# Designing a minibinder against a Streptomyces ATP-binding protein

A phenylalanine projects from a β-strand of this Streptomyces ATP-binding protein, and a 64-residue minibinder gathers a strand and two helices around it. All structures and binding effects described here are computed, not measured.

Target sequence: MDTAIASTARPRTVHHLLPSGPRAAGEARRSAARTLALHPVRCPQETACDILLIASELATNAVRHALPPYALTISLDRGRAGICVSDGSLSLPRRGDGHGPDATRGRGLQIVRALGADLFVSRSPRGKQVIAVITWRDP

Starting binder: EEEEEEDNWIPVKASKDREVEVFGNNIKDAIKAIKKQLKTGLPDWIKKLLKEILKALKKKLKKQ

Predicted complex (target, then binder):
């Protein structure tokens, strides 16, 4: 039926702008939950909760440590999710500016890593992307 | 659970103006993790980024 075709044709990547400040985490979690509910992915409840938490932690990290604009991008595939929060923080040309060890940056990201996600941070003149990739097994 | 040193971020320079940090204990483990992710279907933007990171990590490993 057309409904099944529409479900399989849904975009695998969803992009959502996030507000500044404390509301960002909740909006990120809500966007992740909606994405999971709309995409026909067989995701265990525990993994779904992890994805929501990852989105929330990455959004919190961005609004606490970085400059707007903030955006959440969620990509789903069978047994995998990519969760990316981007922000407007620029790599400063003077290399040491904001480049040193960042223990406070690590706390929320340590939680993400503990959930089994692989983490990547990309910095460029266009801004910063913090990307978590989590996988799960099909039941 | 092992007690590691602080956050284990491995910096790599993917291009003149792009710096990437990968969480991992060492370059070899980071390469392994990225290869694992690349074996699966990923959106193009993630796949492209991971390939750039992988190339940079391999180059960094050779220089050690």
């Amino acid at each position: 039926m057309d409904t099944a075709i529409a479900s399989t044709a849904r975009p695998r990547t969803v992009h959502h702008l996030l507000p500044s400040g404390p509301r960002a985490a909740g909006e990120a979690r809500r966007s992740a939950a909606r994405t999971l509910a709309l995409h026909p992915v067989r995701c265990p409840q525990e993994t779904a909760c992890d994805i929501l938490l990852i989105a929330s932690e990455l959004a919190t990290n961005a609004v606490r440590h970085a400059l707007p604009p903030y955006a959440l991008t969620i990509s789903l595939d069978r047994g995998r999710a990519g969760i990316c929060v981007s922000d407007g923080s620029l790599s400063l040309p003077r290399r040491g500016d904001g480049h040193g060890p960042d223990a406070t940056r690590g706390r929320g990201l340590q939680i993400v890593r503990a959930l089994g996600a692989d983490l990547f941070v990309s910095r460029s003149p266009r801004g910063k992307q913090v990307i978590a990739v989590i996988t799960w097994r099909d039941p | 659970e092992e007690e590691e040193e602080e956050d284990n971020w491995i910096p790599v320079k993917a291009s003149k103006d792009r710096e990437v940090e990968v969480f991992g204990n060492n370059i070899k483990d980071a390469i392994k993790a990225i290869k694992k992710q690349l074996k699966t279907g990923l959106p193009d933007w993630i796949k492209k980024l991971l390939k750039e990171i992988l190339k940079a990590l391999k180059k960094k490993l050779k220089k050690q």

The binder's strand 2 pairs with target L119, V121 and R123 through backbone hydrogen bonds, while binder V22, I34, L50 and I53 surround the phenylalanine, F120. Mutations are always in the binder. Each candidate is built on and compared with the reference, the best design so far.

## The strand pairing and its surroundings

What does E19→R/L50→D do? The candidate is predicted to bind more weakly, and its placement becomes uncertain. E19 pairs through its backbone with target R123, and L50 lies against target F120. Arginine may repel R123, and aspartate puts charge into a hydrophobic cluster, but the two effects cannot be separated.

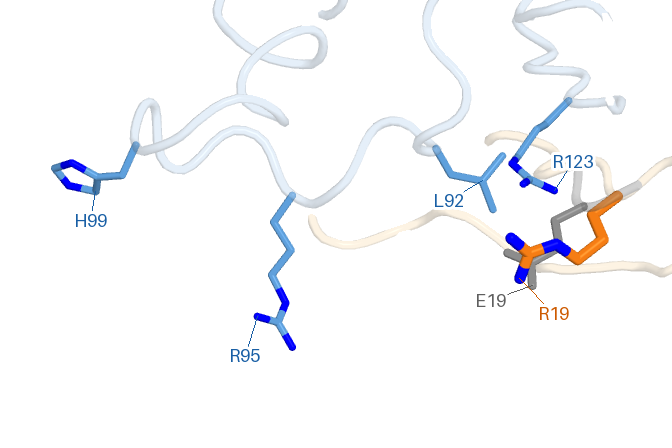
E19→R near target R95 and R123, with the old side chain gray, the new one orange and target residues blue. Here and below, any dashes link polar atoms that lie close in one sampled model; the text goes by what most predictions agree on, which may be fewer bonds.

How does R18→E fare? This charge reversal is computed to be unfavorable. R18 hydrogen-bonds to target S122, and the shorter, acidic glutamate may be unable to replace it. No reliable pose remains to check that inference.

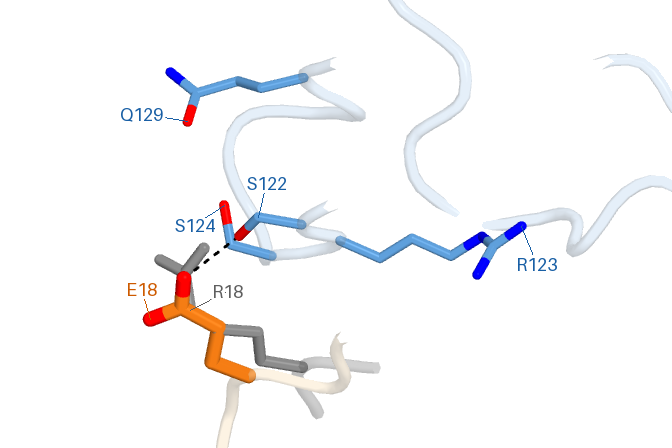
R18→E with target S122, R123, S124 and Q129.

What follows from V20→R? Weaker binding is predicted, with no dependable docking. V20 rests against target S122, where a long, charged side chain may be hard to accommodate.

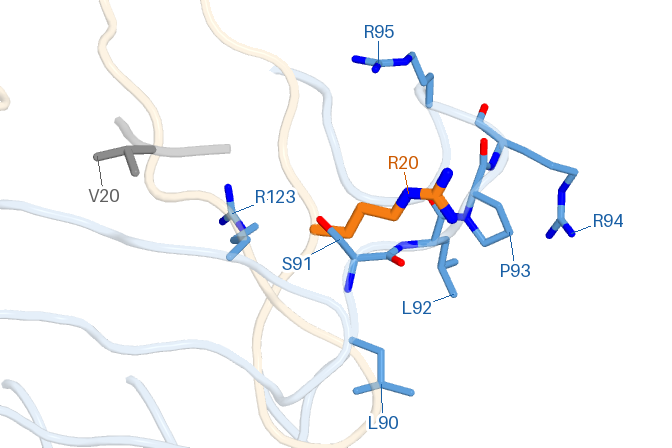
V20→R overlaid on the earlier pose, near target R94, R95 and R123.

And V20→M? Predicted binding is about the same, so the reference keeps valine. Methionine also rests against target S122, suggesting that arginine's difficulty lies more in its charge than its length.

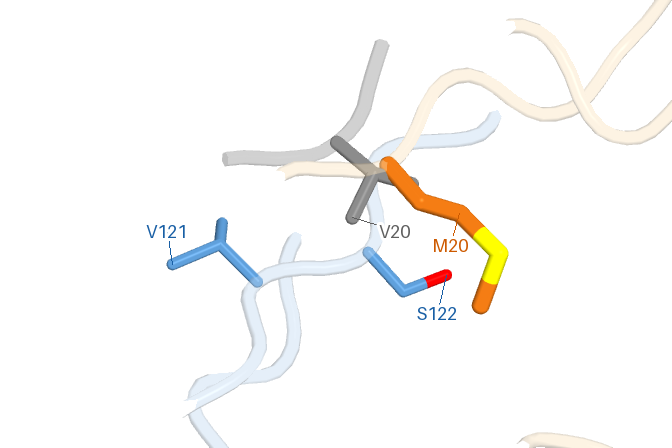
V20→M with target V121 and S122.

## Around R113, F120 and R80

What is the effect of F23→W? The mutation is computed to be roughly neutral and is not kept. Tryptophan, like phenylalanine, lies against target R113 and pairs through its backbone with target L119. The larger ring adds no new partner.

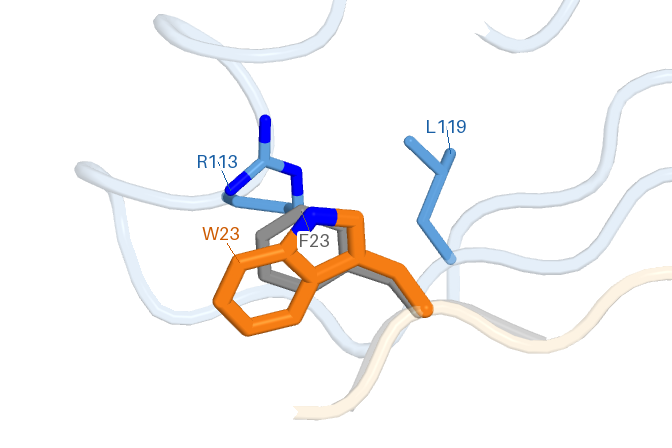
F23→W with target R113 and L119.

How does I53→L compare? It is predicted to bind more weakly. I53, on helix 2, touches target F120, whereas the leucine candidate cannot be placed with confidence. The residues are equally large and similarly hydrophobic, so their different branching may matter.

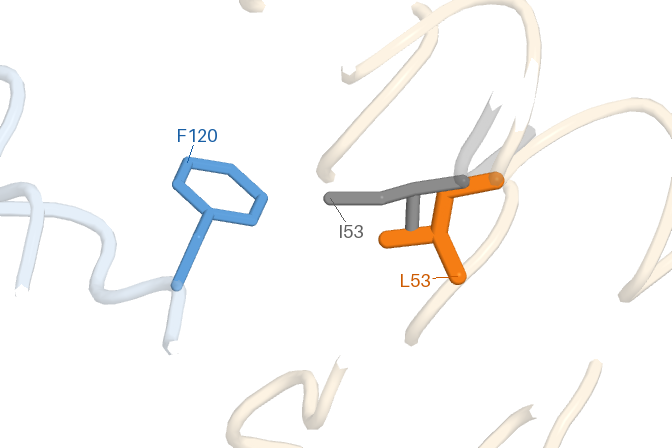
I53→L with target F120.

What about D17→K/I53→L? The pair is computed to be unfavorable, again without a trustworthy pose. In the reference, loop residue D17 meets target P125 and I53 meets F120. Since I53→L is unfavorable alone, this says little about lysine.

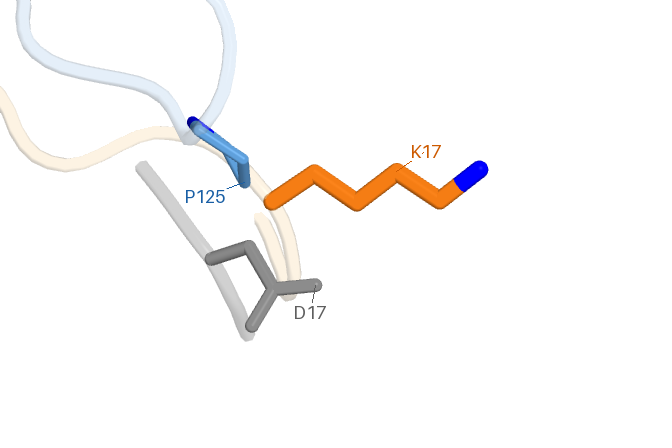
D17→K with target P125.

What does F23→A do? This candidate is predicted to bind more tightly and becomes the reference. Alanine keeps the backbone bond to target L119 and the contact with R113, and now nestles against L119 too. Binder D7 also gains a salt bridge with R113. Removing the ring, whether phenylalanine's or tryptophan's, plausibly lets this region settle closer to the target.

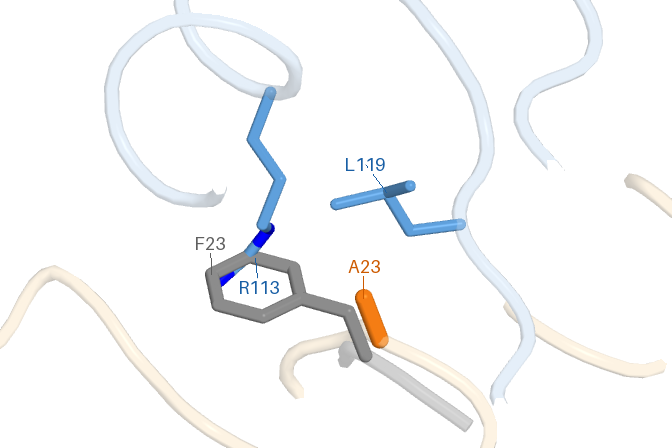
F23→A with target R113 and L119.

How does G41→P fare? Computed binding hardly changes, and glycine stays. G41, in the loop between the helices, makes a backbone hydrogen bond to target R80, while proline only grazes R80 and D77. A stiffer loop might offset the lost bond.

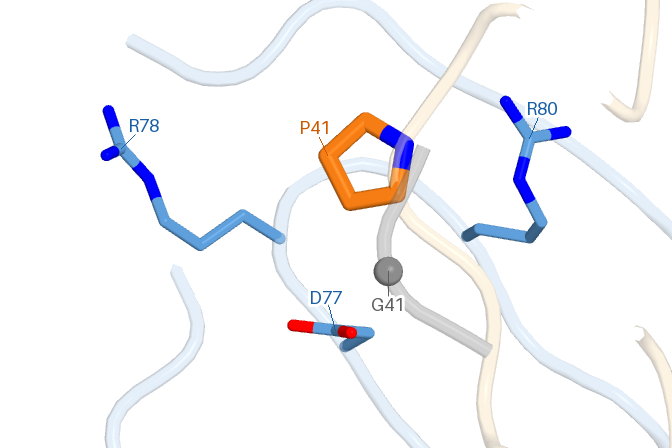
G41→P with target D77, R78 and R80.

What comes of I53→T? Tighter binding is predicted, and threonine joins A23 in the reference. Isoleucine touches target F120, but threonine has no lasting target contact, so the contacts do not explain the gain. One possibility is that β-branching, which isoleucine and threonine share and leucine lacks, suits this spot, and that less bulk helps further.

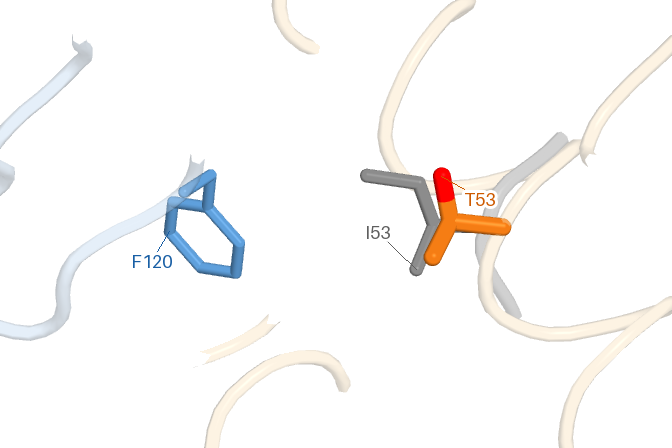
I53→T with target F120.

## Helix 1 and the loops

What happens with D17→L/I34→V? The candidate is predicted to bind far more weakly, and no convincing pose emerges. Leucine replaces a charged loop residue beside target P125, while valine shortens a helix 1 side chain that presses on target F120. Either a disturbed loop or a gap beside the ring could be responsible.

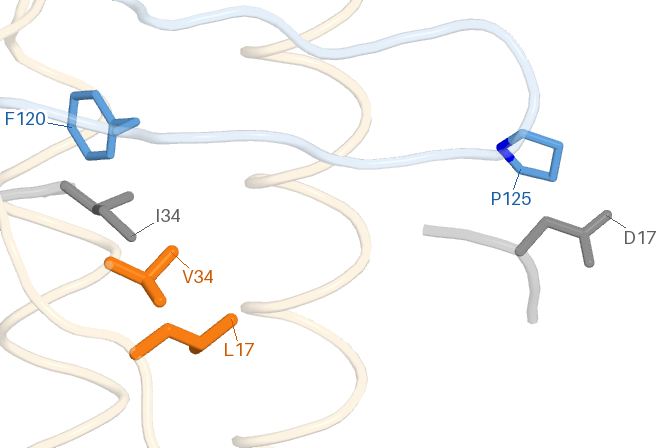
D17→L/I34→V overlaid on the earlier pose, with target F120 and P125.

And with A33→R/Q37→H? Together they are computed to be favorable, and both enter the reference. A33 scarcely reaches target D118, whereas arginine lies along it and forms a salt bridge. Histidine gives up glutamine's backbone bond to target R80, keeps the hydrogen bond to D118 and the contact with V133, and adds packing against D118 and F120. Charge pairing and a ring beside F120 both make chemical sense, though neither mutation is tested alone.

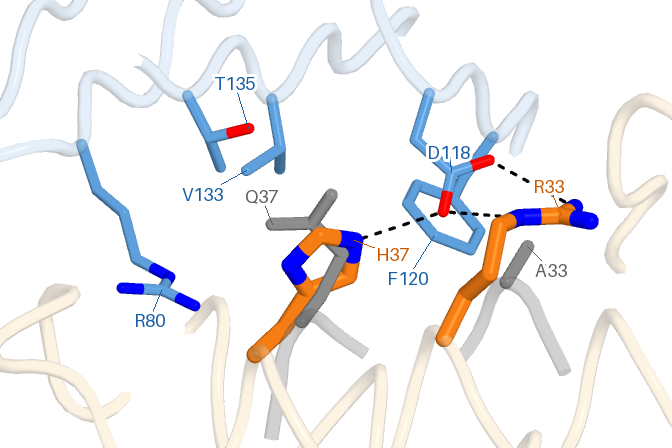
A33→R/Q37→H with target R80, D118, F120 and V133.

How does R18→Y/P43→T turn out? Predicted binding is weaker, despite added contacts. Tyrosine keeps the hydrogen bond to target S122 and leans on S122 and S124. Threonine keeps proline's contact with target S75 and adds a hydrogen bond. Binder L42 and W45 also gain hydrogen bonds, to target D77 and S75 respectively. The contacts leave the decline unexplained, though losing arginine's charge or proline's rigidity could contribute.

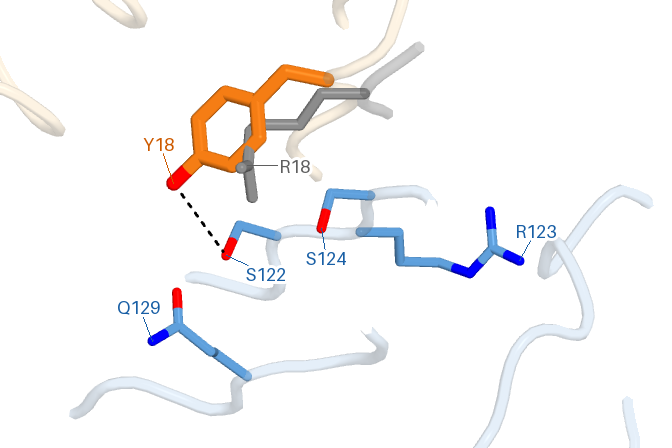
R18→Y with target S122, R123, S124 and Q129.

## Strand 2 and helix 2

What does R18→D/I46→V do? This combination is computed to be unfavorable. Aspartate loses the hydrogen bond to target S122 and only brushes R123, S124 and R126. Position 46 skims target I131 with either side chain. Position 18 is the likelier cause, given the result with R18→E, but valine may share the blame.

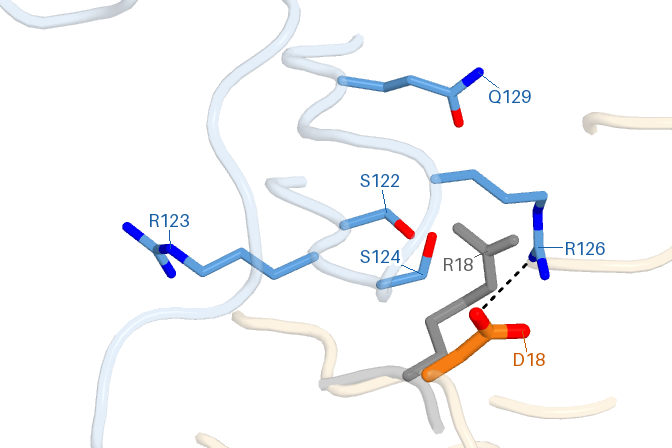
R18→D with target S122, R123, S124 and R126.

What about E21→D/V22→W? Much weaker binding is predicted, and the binder shifts on the target. Position 21 loses its backbone bond to target V121, and position 22 moves from F120 to V121. Binder W9, D17 and R18 lose their contacts with target L119, P125 and S122 respectively. New contacts, from binder N25 to the L119 backbone and from W45 to target T13, do not compensate. Tryptophan may be too bulky here, or aspartate, a poor strand former, may loosen the pairing.

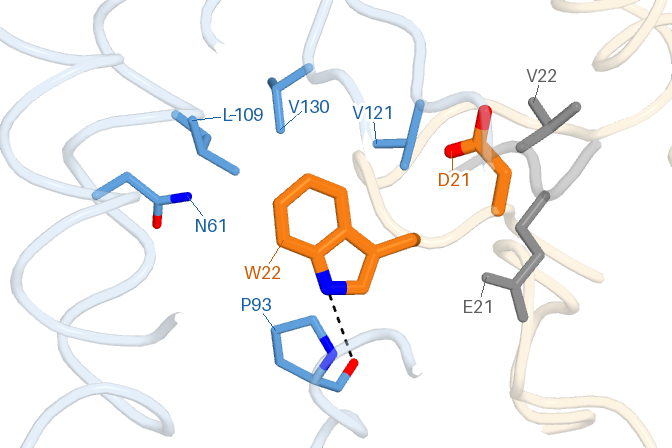
E21→D/V22→W with the old binder overlaid on the new pose, near target L109 and V121.

How does L49→F fare? It is predicted to bind about as well, and leucine stays. L49 touches target S122, and phenylalanine extends that contact to F120 and I131. Binder W9 gains packing on target R105 and F120, and W45 bonds to S75, but H37 stops packing against D118. The ring seems to rearrange the interface without net benefit.

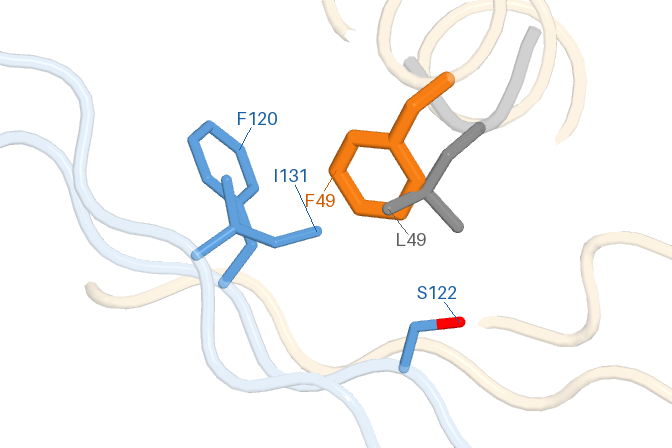
L49→F with target F120, S122 and I131.

## What the target wants

The best design carries F23→A/A33→R/Q37→H/I53→T. It is predicted to bind far more tightly than the starting binder, with a confidently modelled interface.

Final binder: EEEEEEDNWIPVKASKDREVEVAGNNIKDAIKRIKKHLKTGLPDWIKKLLKETLKALKKKLKKQ

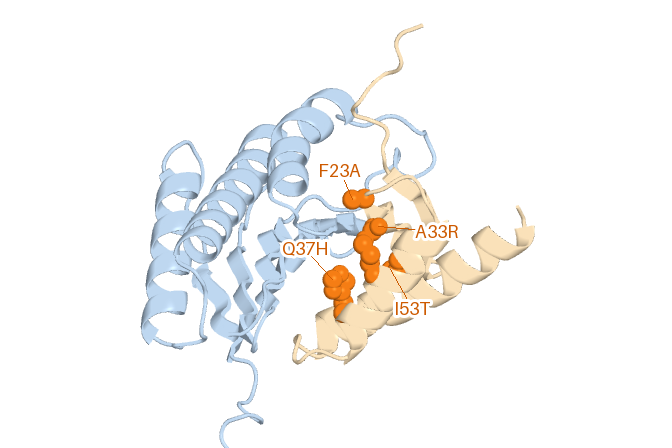
The final complex, with the target pale blue, the binder pale orange and side chains that differ from the start as orange spheres.

The predictions favor an intact strand pairing, with binder positions 19, 21 and 23 bonded to target R123, V121 and L119. Along that strand they favor arginine at 18, valine or methionine at 20, and small alanine at 23, beside target R113.

Around target F120, they favor keeping hydrophobic V22, I34 and L50, although none is varied alone, with threonine just clear of the ring at 53. Target D118 is well matched by binder R33 and H37 together. Binder W9 covers target L109, L119 and V121, and W45 covers T73, C84 and I131, but neither is tested by mutation.

The predictions argue against an acid at 18, arginine at 20 and leucine at 53, and most strongly against the pairs D17→L/I34→V and E21→D/V22→W. Larger side chains at 23 and 49 bring no computed gain, and added contacts alone do not guarantee tighter predicted binding.